User: A lone tryptophan sits among histidines and charged residues in the site I am studying, on an oxidoreductase from Bacillales.

The target sequence is: MKLGFIGCGIISDAHLQGLISLKNEGKPAFDIAAVCDLDPDKAGRFAAKVSEETGVRPNVYTDYRKMLERENLAAVSILVTHDVHHTVAEDCFAAGVHVQMQKPLAISPSFGRKMIDDAAKYGKVLTLCEPSILGAGNVATAKAVQDGLIGSVYLVMDYATSPVRNGFFAGTPWRHMKGRAGAGWINDHGVHRTHSFLEVVGAVDEVFAYTKIFEKVRTDGSVTIEPTGEDVAVTVLRFAGGALGHWMCATAIHGEGTGGLHLYGSKGSLRPGQHALLDSGSRISHQELIEQYAGNVVQDPFAHSFQELWDAIADGTPPLSSSAKCLEALSVVFAALESAHTGQPVKVSEIVDGSRHAYEDTVIAEMSM

The starting minibinder is: MTEEELDKLYRAADKQIKKVVKPGDNLLDYEYDEEKKVAYYYYEIGPGVYRVIIADPNSKDGDAKVIDLNEDN

Backbone model:
Amino acid sequence: MKLGFIGCGIISDAHLQGLISLKNEGKPAFDIAAVCDLDPDKAGRFAAKVSEETGVRPNVYTDYRKMLERENLAAVSILVTHDVHHTVAEDCFAAGVHVQMQKPLAISPSFGRKMIDDAAKYGKVLTLCEPSILGAGNVATAKAVQDGLIGSVYLVMDYATSPVRNGFFAGTPWRHMKGRAGAGWINDHGVHRTHSFLEVVGAVDEVFAYTKIFEKVRTDGSVTIEPTGEDVAVTVLRFAGGALGHWMCATAIHGEGTGGLHLYGSKGSLRPGQHALLDSGSRISHQELIEQYAGNVVQDPFAHSFQELWDAIADGTPPLSSSAKCLEALSVVFAALESAHTGQPVKVSEIVDGSRHAYEDTVIAEMSM
Amino acid sequence: MTEEELDKLYRAADKQIKKVVKPGDNLLDYEYDEEKKVAYYYYEIGPGVYRVIIADPNSKDGDAKVIDLNEDN
């Protein structure tokens, strides 16, 4: 099956390596027929990289609509900014083309719902490339918890604090503006966490959060930005299964960062990527968890994502994260933003169904400016 | 930047990060500052364990800067 790329930034090299990995294992893999970027130098560089690695040079475009018209593609990988995910996806579906979307699903939940509805309207597959649920260690963690290794989870603690000040904030100005990115770090990075919460622990029922912009002026010395996306989010979670959670998502911190997911269950605890410690006193290493629980999962998460896209197109095999789960993961982020905006607890279901949207209205207003 | 300039910078950054990145490390996020010619890589080196790698192909040291977002261990 033929694949096109829409977006040729450096993340496209990771997608390329995923396809090469599948071919080297003798598994079905898309053939890259075309690549597109508004910047002809980025498209040219990626086309040369594809030619070097696969022996076949793809056709190069700067207008993805012309690519869709001139190429006979089965699917596209969409690797563009958050604000255009829904527009590019609709055009692909209307052209009869299946979609692999990069995270987040959309800039906000209403556009995520639209994208899912458009996929259904045109009878096309929509999958999401979310590496944080697709890796062998990630799959093993989710299966271990689901199999009751630590019993029933009752407490979840997750921290993602980053001391990367100037790179992420100044190098991509659009990431700092909620009208382009949807929010700050809680949307850009936080979706990795909410996808993990859904796969490892289960549905989130209700959240309460505070968010703030502490770095009110962001600069790399040459570009100066007044952000509209938050840099700190502190969230309390109630899971549908009864677990309570504390979730911190922060960037541009001073000094030293910290990260990690900590799970406490009725029979033990789990620190993913490190170990489980059971009430028996047994310590199970990360490598042992992979051996016991990962099964035959493709180790490269980008390869795994392309395998999911292929299988969904070929025989209707559902991906690990359904379109509904992808929307739910985005809706946990926006429930936190809504809670902070309104000063109230928010049910995730109210964000999913669109009955609460006060924060999202401010995103849409900024998109129109 | 020209196609040739981008290719040279991306290859040089890739060489720096390959000295630090291990099999099984998951690239989650990436940013390249084209003006400063510095790349930022956000890796998951285990589920919920993060590492930031800063590649500067023009640095005198030739090595990437590594920032671990470590837990208590």

How should I read your answers?

Reply: Every structure and binding outcome here is predicted, and none is measured. Each mutant is built on and compared with the incumbent, the best design so far. All replacements are in the binder.

User: What do Tyr10His, Leu27Val and Glu44Gln do?

Reply: The modelled interface deteriorates sharply. In the starting binder, helical Tyr10 rests against target Ile10 and Arg45, while in the strands Leu27 touches target Ile11 and Glu44 hydrogen-bonds to target Asn138. The mutant has no reliable placement, so lost hydrophobic coverage is only a possible cause.

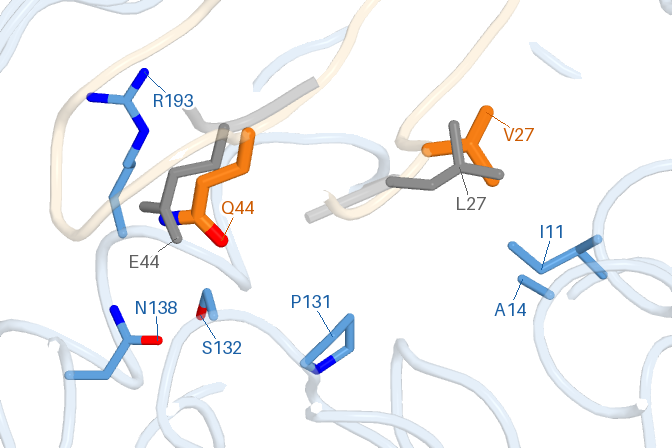
Leu27Val and Glu44Gln near target Ile11 and Asn138, with old side chains gray, new ones orange and target residues blue. Each close-up shows one of several predicted models, with close polar atoms joined by dashes; a bond that most other predictions lack is treated as absent in the text.

User: And Tyr10Gln, Leu28Tyr and Asp33Arg?

Reply: This mutant is far less likely to bind, by the model, and its position is uncertain. Binder Leu28 fits against target Pro131, Ser132 and His192, where tyrosine may be too large. Tyr10's packing and Asp33's contact with target Gly171 are also at stake.

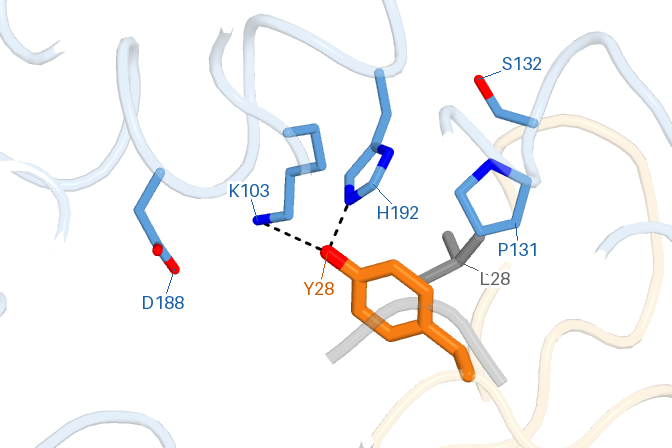
Leu28Tyr beside target Pro131, Ser132 and His192.

User: What about Asn26Ile, Tyr30Ala and Glu71Lys?

Reply: The predicted effect is strongly positive, making this the incumbent. In the first strand, binder residue 26 trades a hydrogen bond to target Asn138 for contact with Pro131 and keeps Pro301; isoleucine plausibly suits those nonpolar rings. Binder Ala30 touches target Ile11 rather than Ile10, and loop residue 71 has no lasting contact either way. No single replacement can take the credit.

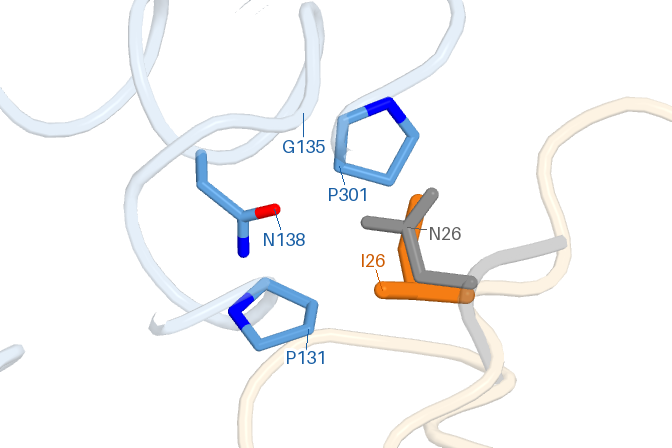
Asn26Ile with target Pro131, Asn138 and Pro301.

User: How do Thr2Arg, Glu3Tyr and Asp72Ser fare?

Reply: Predicted binding is essentially unchanged, so the incumbent stays. Binder residue 2 remains peripheral, and Tyr3 still lies against target Asp41, Gly44 and Arg45. Ser72 gives up a hydrogen bond to target Thr258 and a salt bridge to Arg271, which suggests these are dispensable.

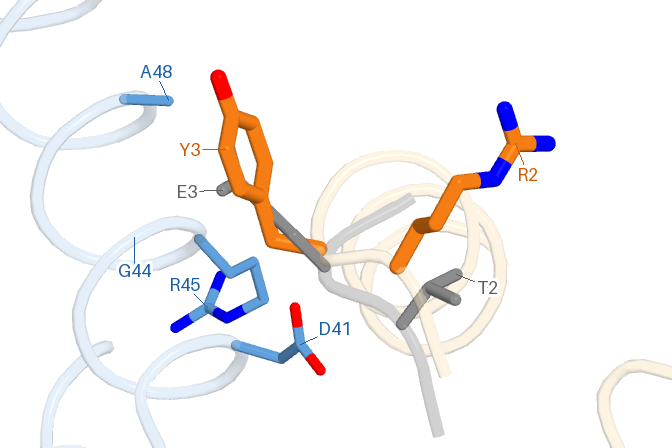
Glu3Tyr and Thr2Arg near target Asp41, Gly44 and Arg45.

User: And Ile26Gln, Glu31Gln and Glu34Gln?

Reply: This mutant is predicted to bind much more weakly. Binder Gln26 recovers the hydrogen bond to target Asn138 but leaves Pro131. Neutralizing the glutamates removes salt bridges to target Arg175 and Lys42, although Gln31 forms hydrogen bonds instead. Lost packing, lost charge or both could be responsible.

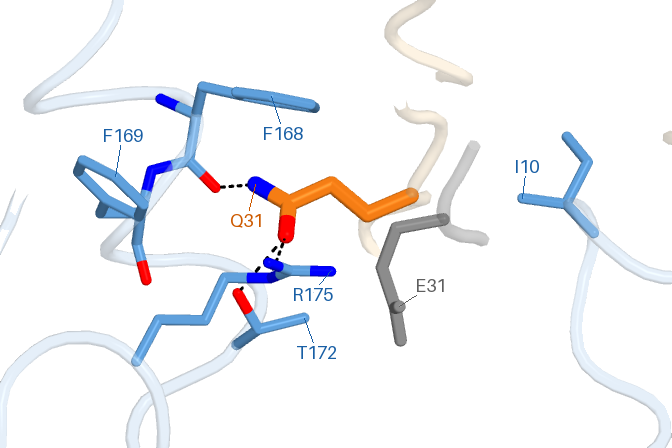
Glu31Gln beside target Phe168, Thr172 and Arg175.

User: What follows from Tyr10Phe, Asp29Asn and Leu69Val?

Reply: The modelled interface holds about level, and they are not kept. Binder Phe10 still meets target Ile10 and Arg45, so the ring may matter more than the hydroxyl. Asn29 loses a salt bridge to target Arg175 but escapes the like charge of Asp188, perhaps an even trade. Val69 stays against target Ser162.

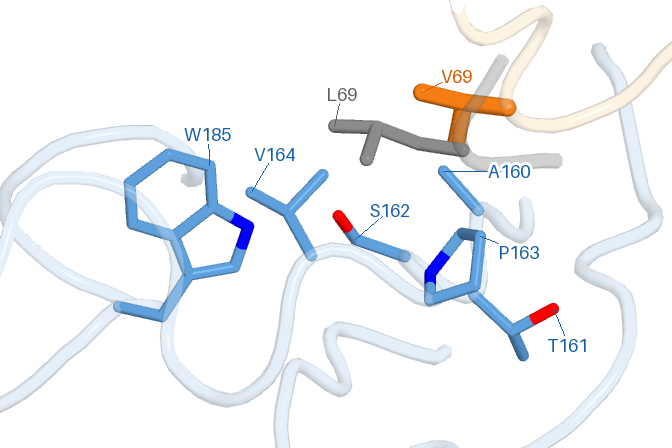
Leu69Val near target Ser162, Pro163 and Val164.

User: What does Tyr32Leu do alone?

Reply: It outperforms the incumbent in silico and takes its place. Either side chain in this first-strand position only grazes target Ile10, so direct contacts do not explain the gain. Elsewhere, binder Ala30 now reaches target Ile10 and binder Leu69 reaches target Pro163, hinting at a small resettling.

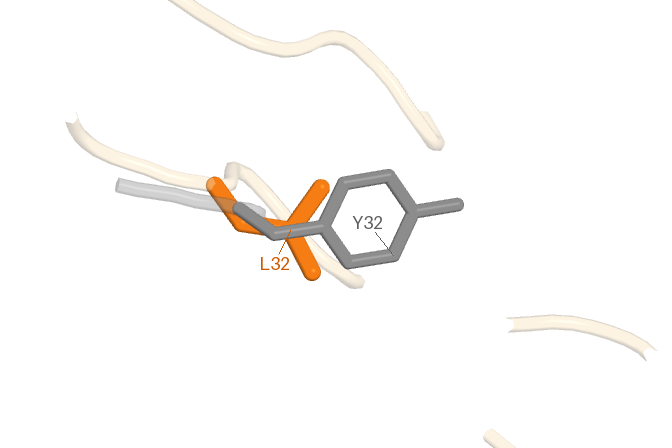
Tyr32Leu, with no target residue near enough to draw.

User: And Leu6Phe?

Reply: The predicted effect is strongly negative. Leu6, in the binder's helix, nestles against target Asp41, Lys42 and Arg45, whereas phenylalanine keeps only Arg45. Binder Glu3 also loses its hold on target Asp41 and Gly44, as though the ring levers the helix away.

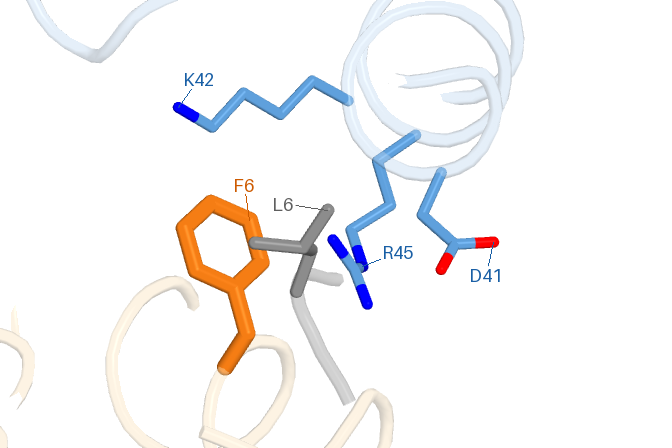
Leu6Phe with target Asp41, Lys42 and Arg45.

User: How about Glu31Ile, Tyr42Leu and Leu69His?

Reply: The mutant roughly ties in silico, leaving the incumbent in place. Binder Ile31 still touches target Arg175 without the salt bridge, Leu42 reaches target Trp185, and His69 stays against target Ser162 and Pro163. New packing may offset the lost charge pair.

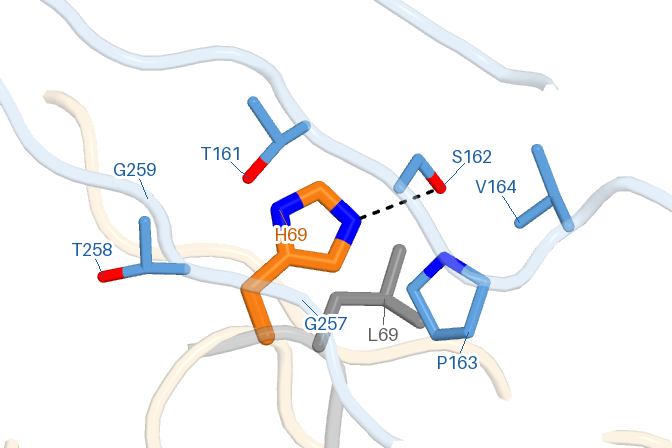
Leu69His beside target Ser162, Pro163 and Thr258.

User: What happens with Ala39Trp?

Reply: Binding becomes far less likely, by the model. In the second strand, tryptophan presses on target Ile10, which alanine hardly reaches, but binder Lys36 loses its salt bridge to target Asp220. The bulk may displace the neighboring binder loop.

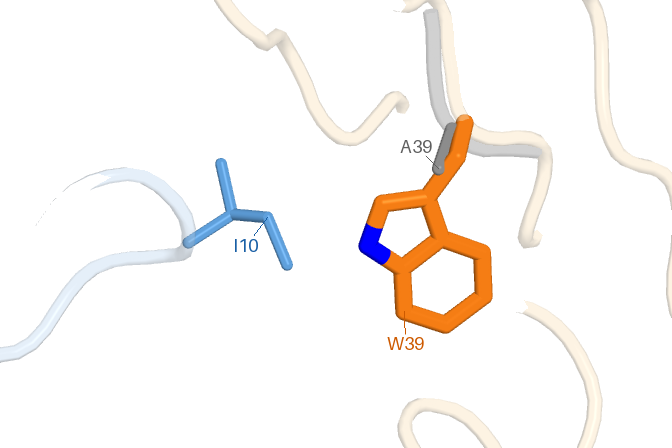
Ala39Trp next to target Ile10.

User: And Tyr40Phe, Tyr42Trp and Tyr50Asn?

Reply: The modelled interface improves, and all three are carried forward. In the second strand, Phe40 adds target Phe169 to its Phe168 contact, while Trp42 lies against target Phe169 and Trp185, where tyrosine merely brushes Arg165. In the third strand, Asn50 hydrogen-bonds to target His189, giving up tyrosine's packing and its bond to Arg193. A fuller aromatic cluster may contribute.

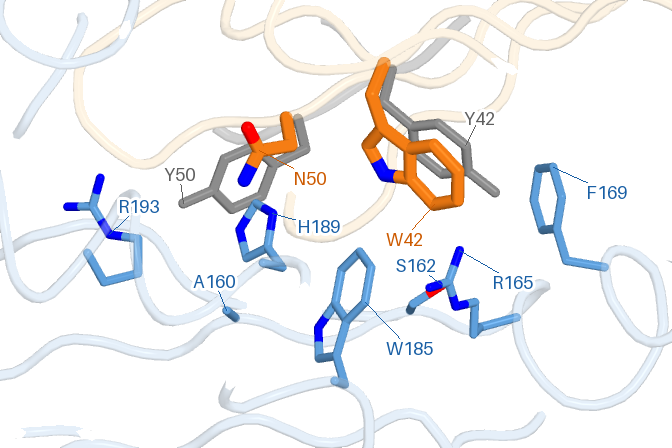
Tyr42Trp and Tyr50Asn among target Phe169, Trp185, His189 and Arg193.

User: What about Leu28Asp, Lys36Ala and Asn70Asp?

Reply: This mutant badly underperforms in silico and has no dependable docked position. In the incumbent, Leu28 touches target Ser132 and His192, Lys36 pairs with target Asp220, and Asn70 meets target Thr258 and Gly259. Putting a carboxylate at position 28, near target Asp188, is one plausible penalty.

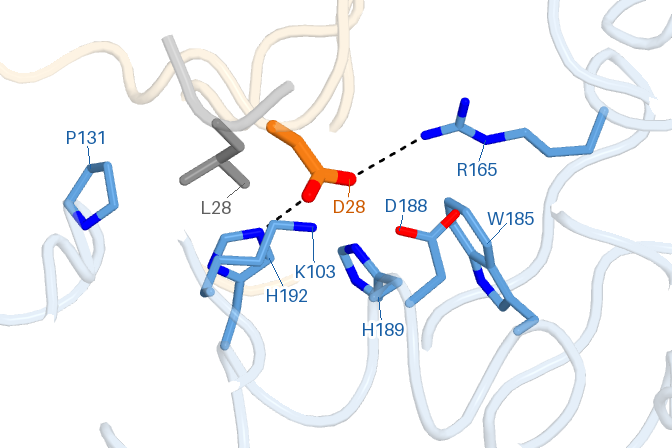
Leu28Asp near target Lys103, Asp188 and His192.

User: How do Ile26Leu, Pro47Ser and Lys71Leu compare?

Reply: Much weaker binding is predicted. Binder Leu26 loses target Pro131, and Ser47 swaps proline's packing against target Pro272 and His286 for a backbone hydrogen bond to Pro272. Leu71 makes no stable contact, and distant binder Glu3 loses target Asp41 and Gly44. A poorer fit or a looser loop might shift the whole binder.

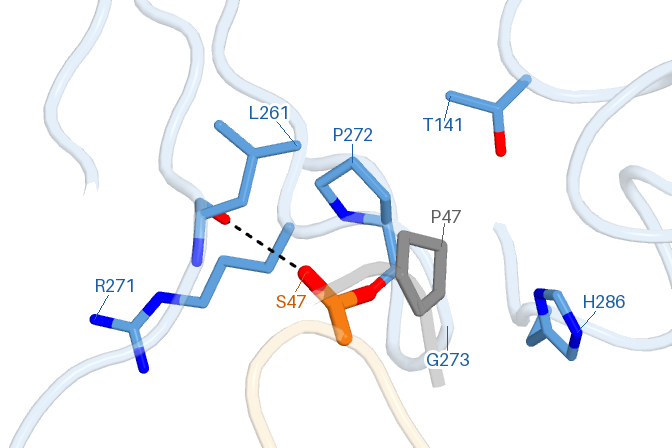
Pro47Ser beside target Pro272 and His286.

User: And Leu6Val, Asp33Glu and Ile54Lys?

Reply: The predicted effect is heavily negative, with no trustworthy arrangement of the complex. Valine may be too short for Leu6's niche, and lysine puts a charge where binder Ile54 meets target Phe168. Glu33 retains the negative charge that sits near target Asp220 in the incumbent. Their effects cannot be separated.

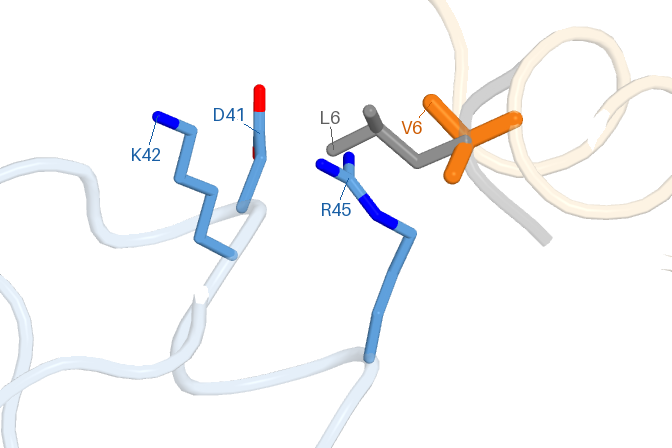
Leu6Val with target Asp41, Lys42 and Arg45.

User: What does Asn50Tyr do?

Reply: The modelled interface deteriorates greatly. Tyrosine hydrogen-bonds to target His189 and adds packing there and at Ala160, yet binder Glu3 comes away from target Asp41 and Gly44. Earlier incumbents carry Tyr50, so the ring may be a liability specifically alongside Phe40 and the bulky Trp42.

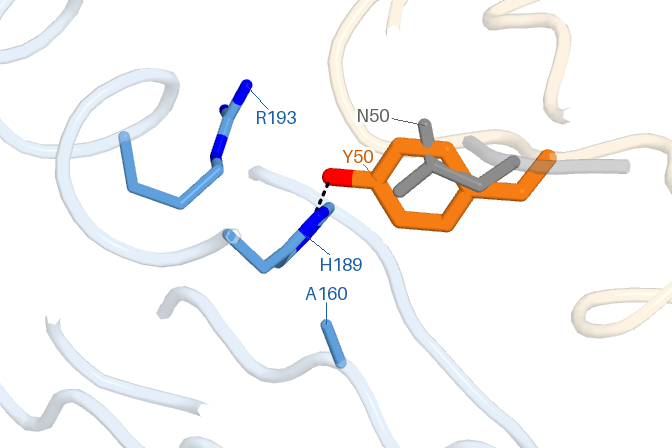
Asn50Tyr near target Ala160, His189 and Arg193.

User: Which design is best overall?

Reply: The incumbent with Asn26Ile, Tyr30Ala, Tyr32Leu, Tyr40Phe, Tyr42Trp, Tyr50Asn and Glu71Lys. It is predicted to bind far more tightly than the start, with a confidently modelled interface.

Its sequence is: MTEEELDKLYRAADKQIKKVVKPGDILLDAELDEEKKVAFYWYEIGPGVNRVIIADPNSKDGDAKVIDLNKDN

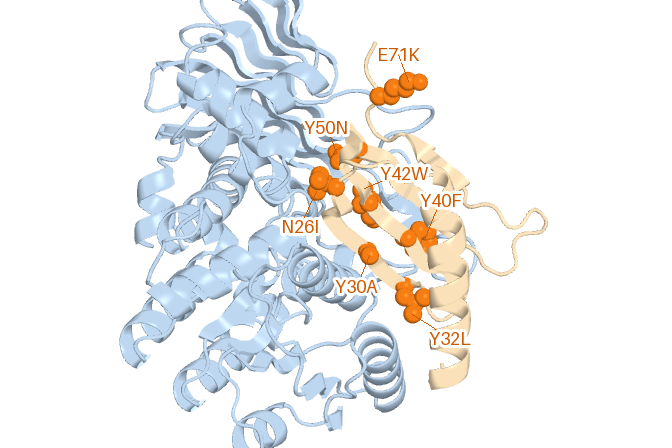
The whole final complex, with the target pale blue, the binder pale orange and side chains that differ from the start as orange spheres.

User: So what does this target want from a binder?

Reply: The predictions favor a sheet with well-fitted nonpolar side chains: Ile26 against target Pro131 and Pro301, Leu27 against target Ile11, Leu28 against target His192, and Phe40, Trp42 and Ile54 around target Phe168, Phe169 and Trp185. Much of that evidence comes from grouped replacements. Single ones support leucine over phenylalanine at binder position 6, leucine over tyrosine at 32, alanine over tryptophan at 39 and, with Trp42 present, the small polar Asn50 facing target His189.

Around this core, the favored design keeps an aromatic ring at binder position 10, proline at 47, and salt bridges from Glu34 and Lys36 to target Lys42 and Asp220. The predictions argue against extra bulk at binder positions 6, 39 and 50 and, less certainly, against charge at 28 or 54. Above all, they disfavor gaining a local contact at the cost of the helix's or a loop's hold elsewhere.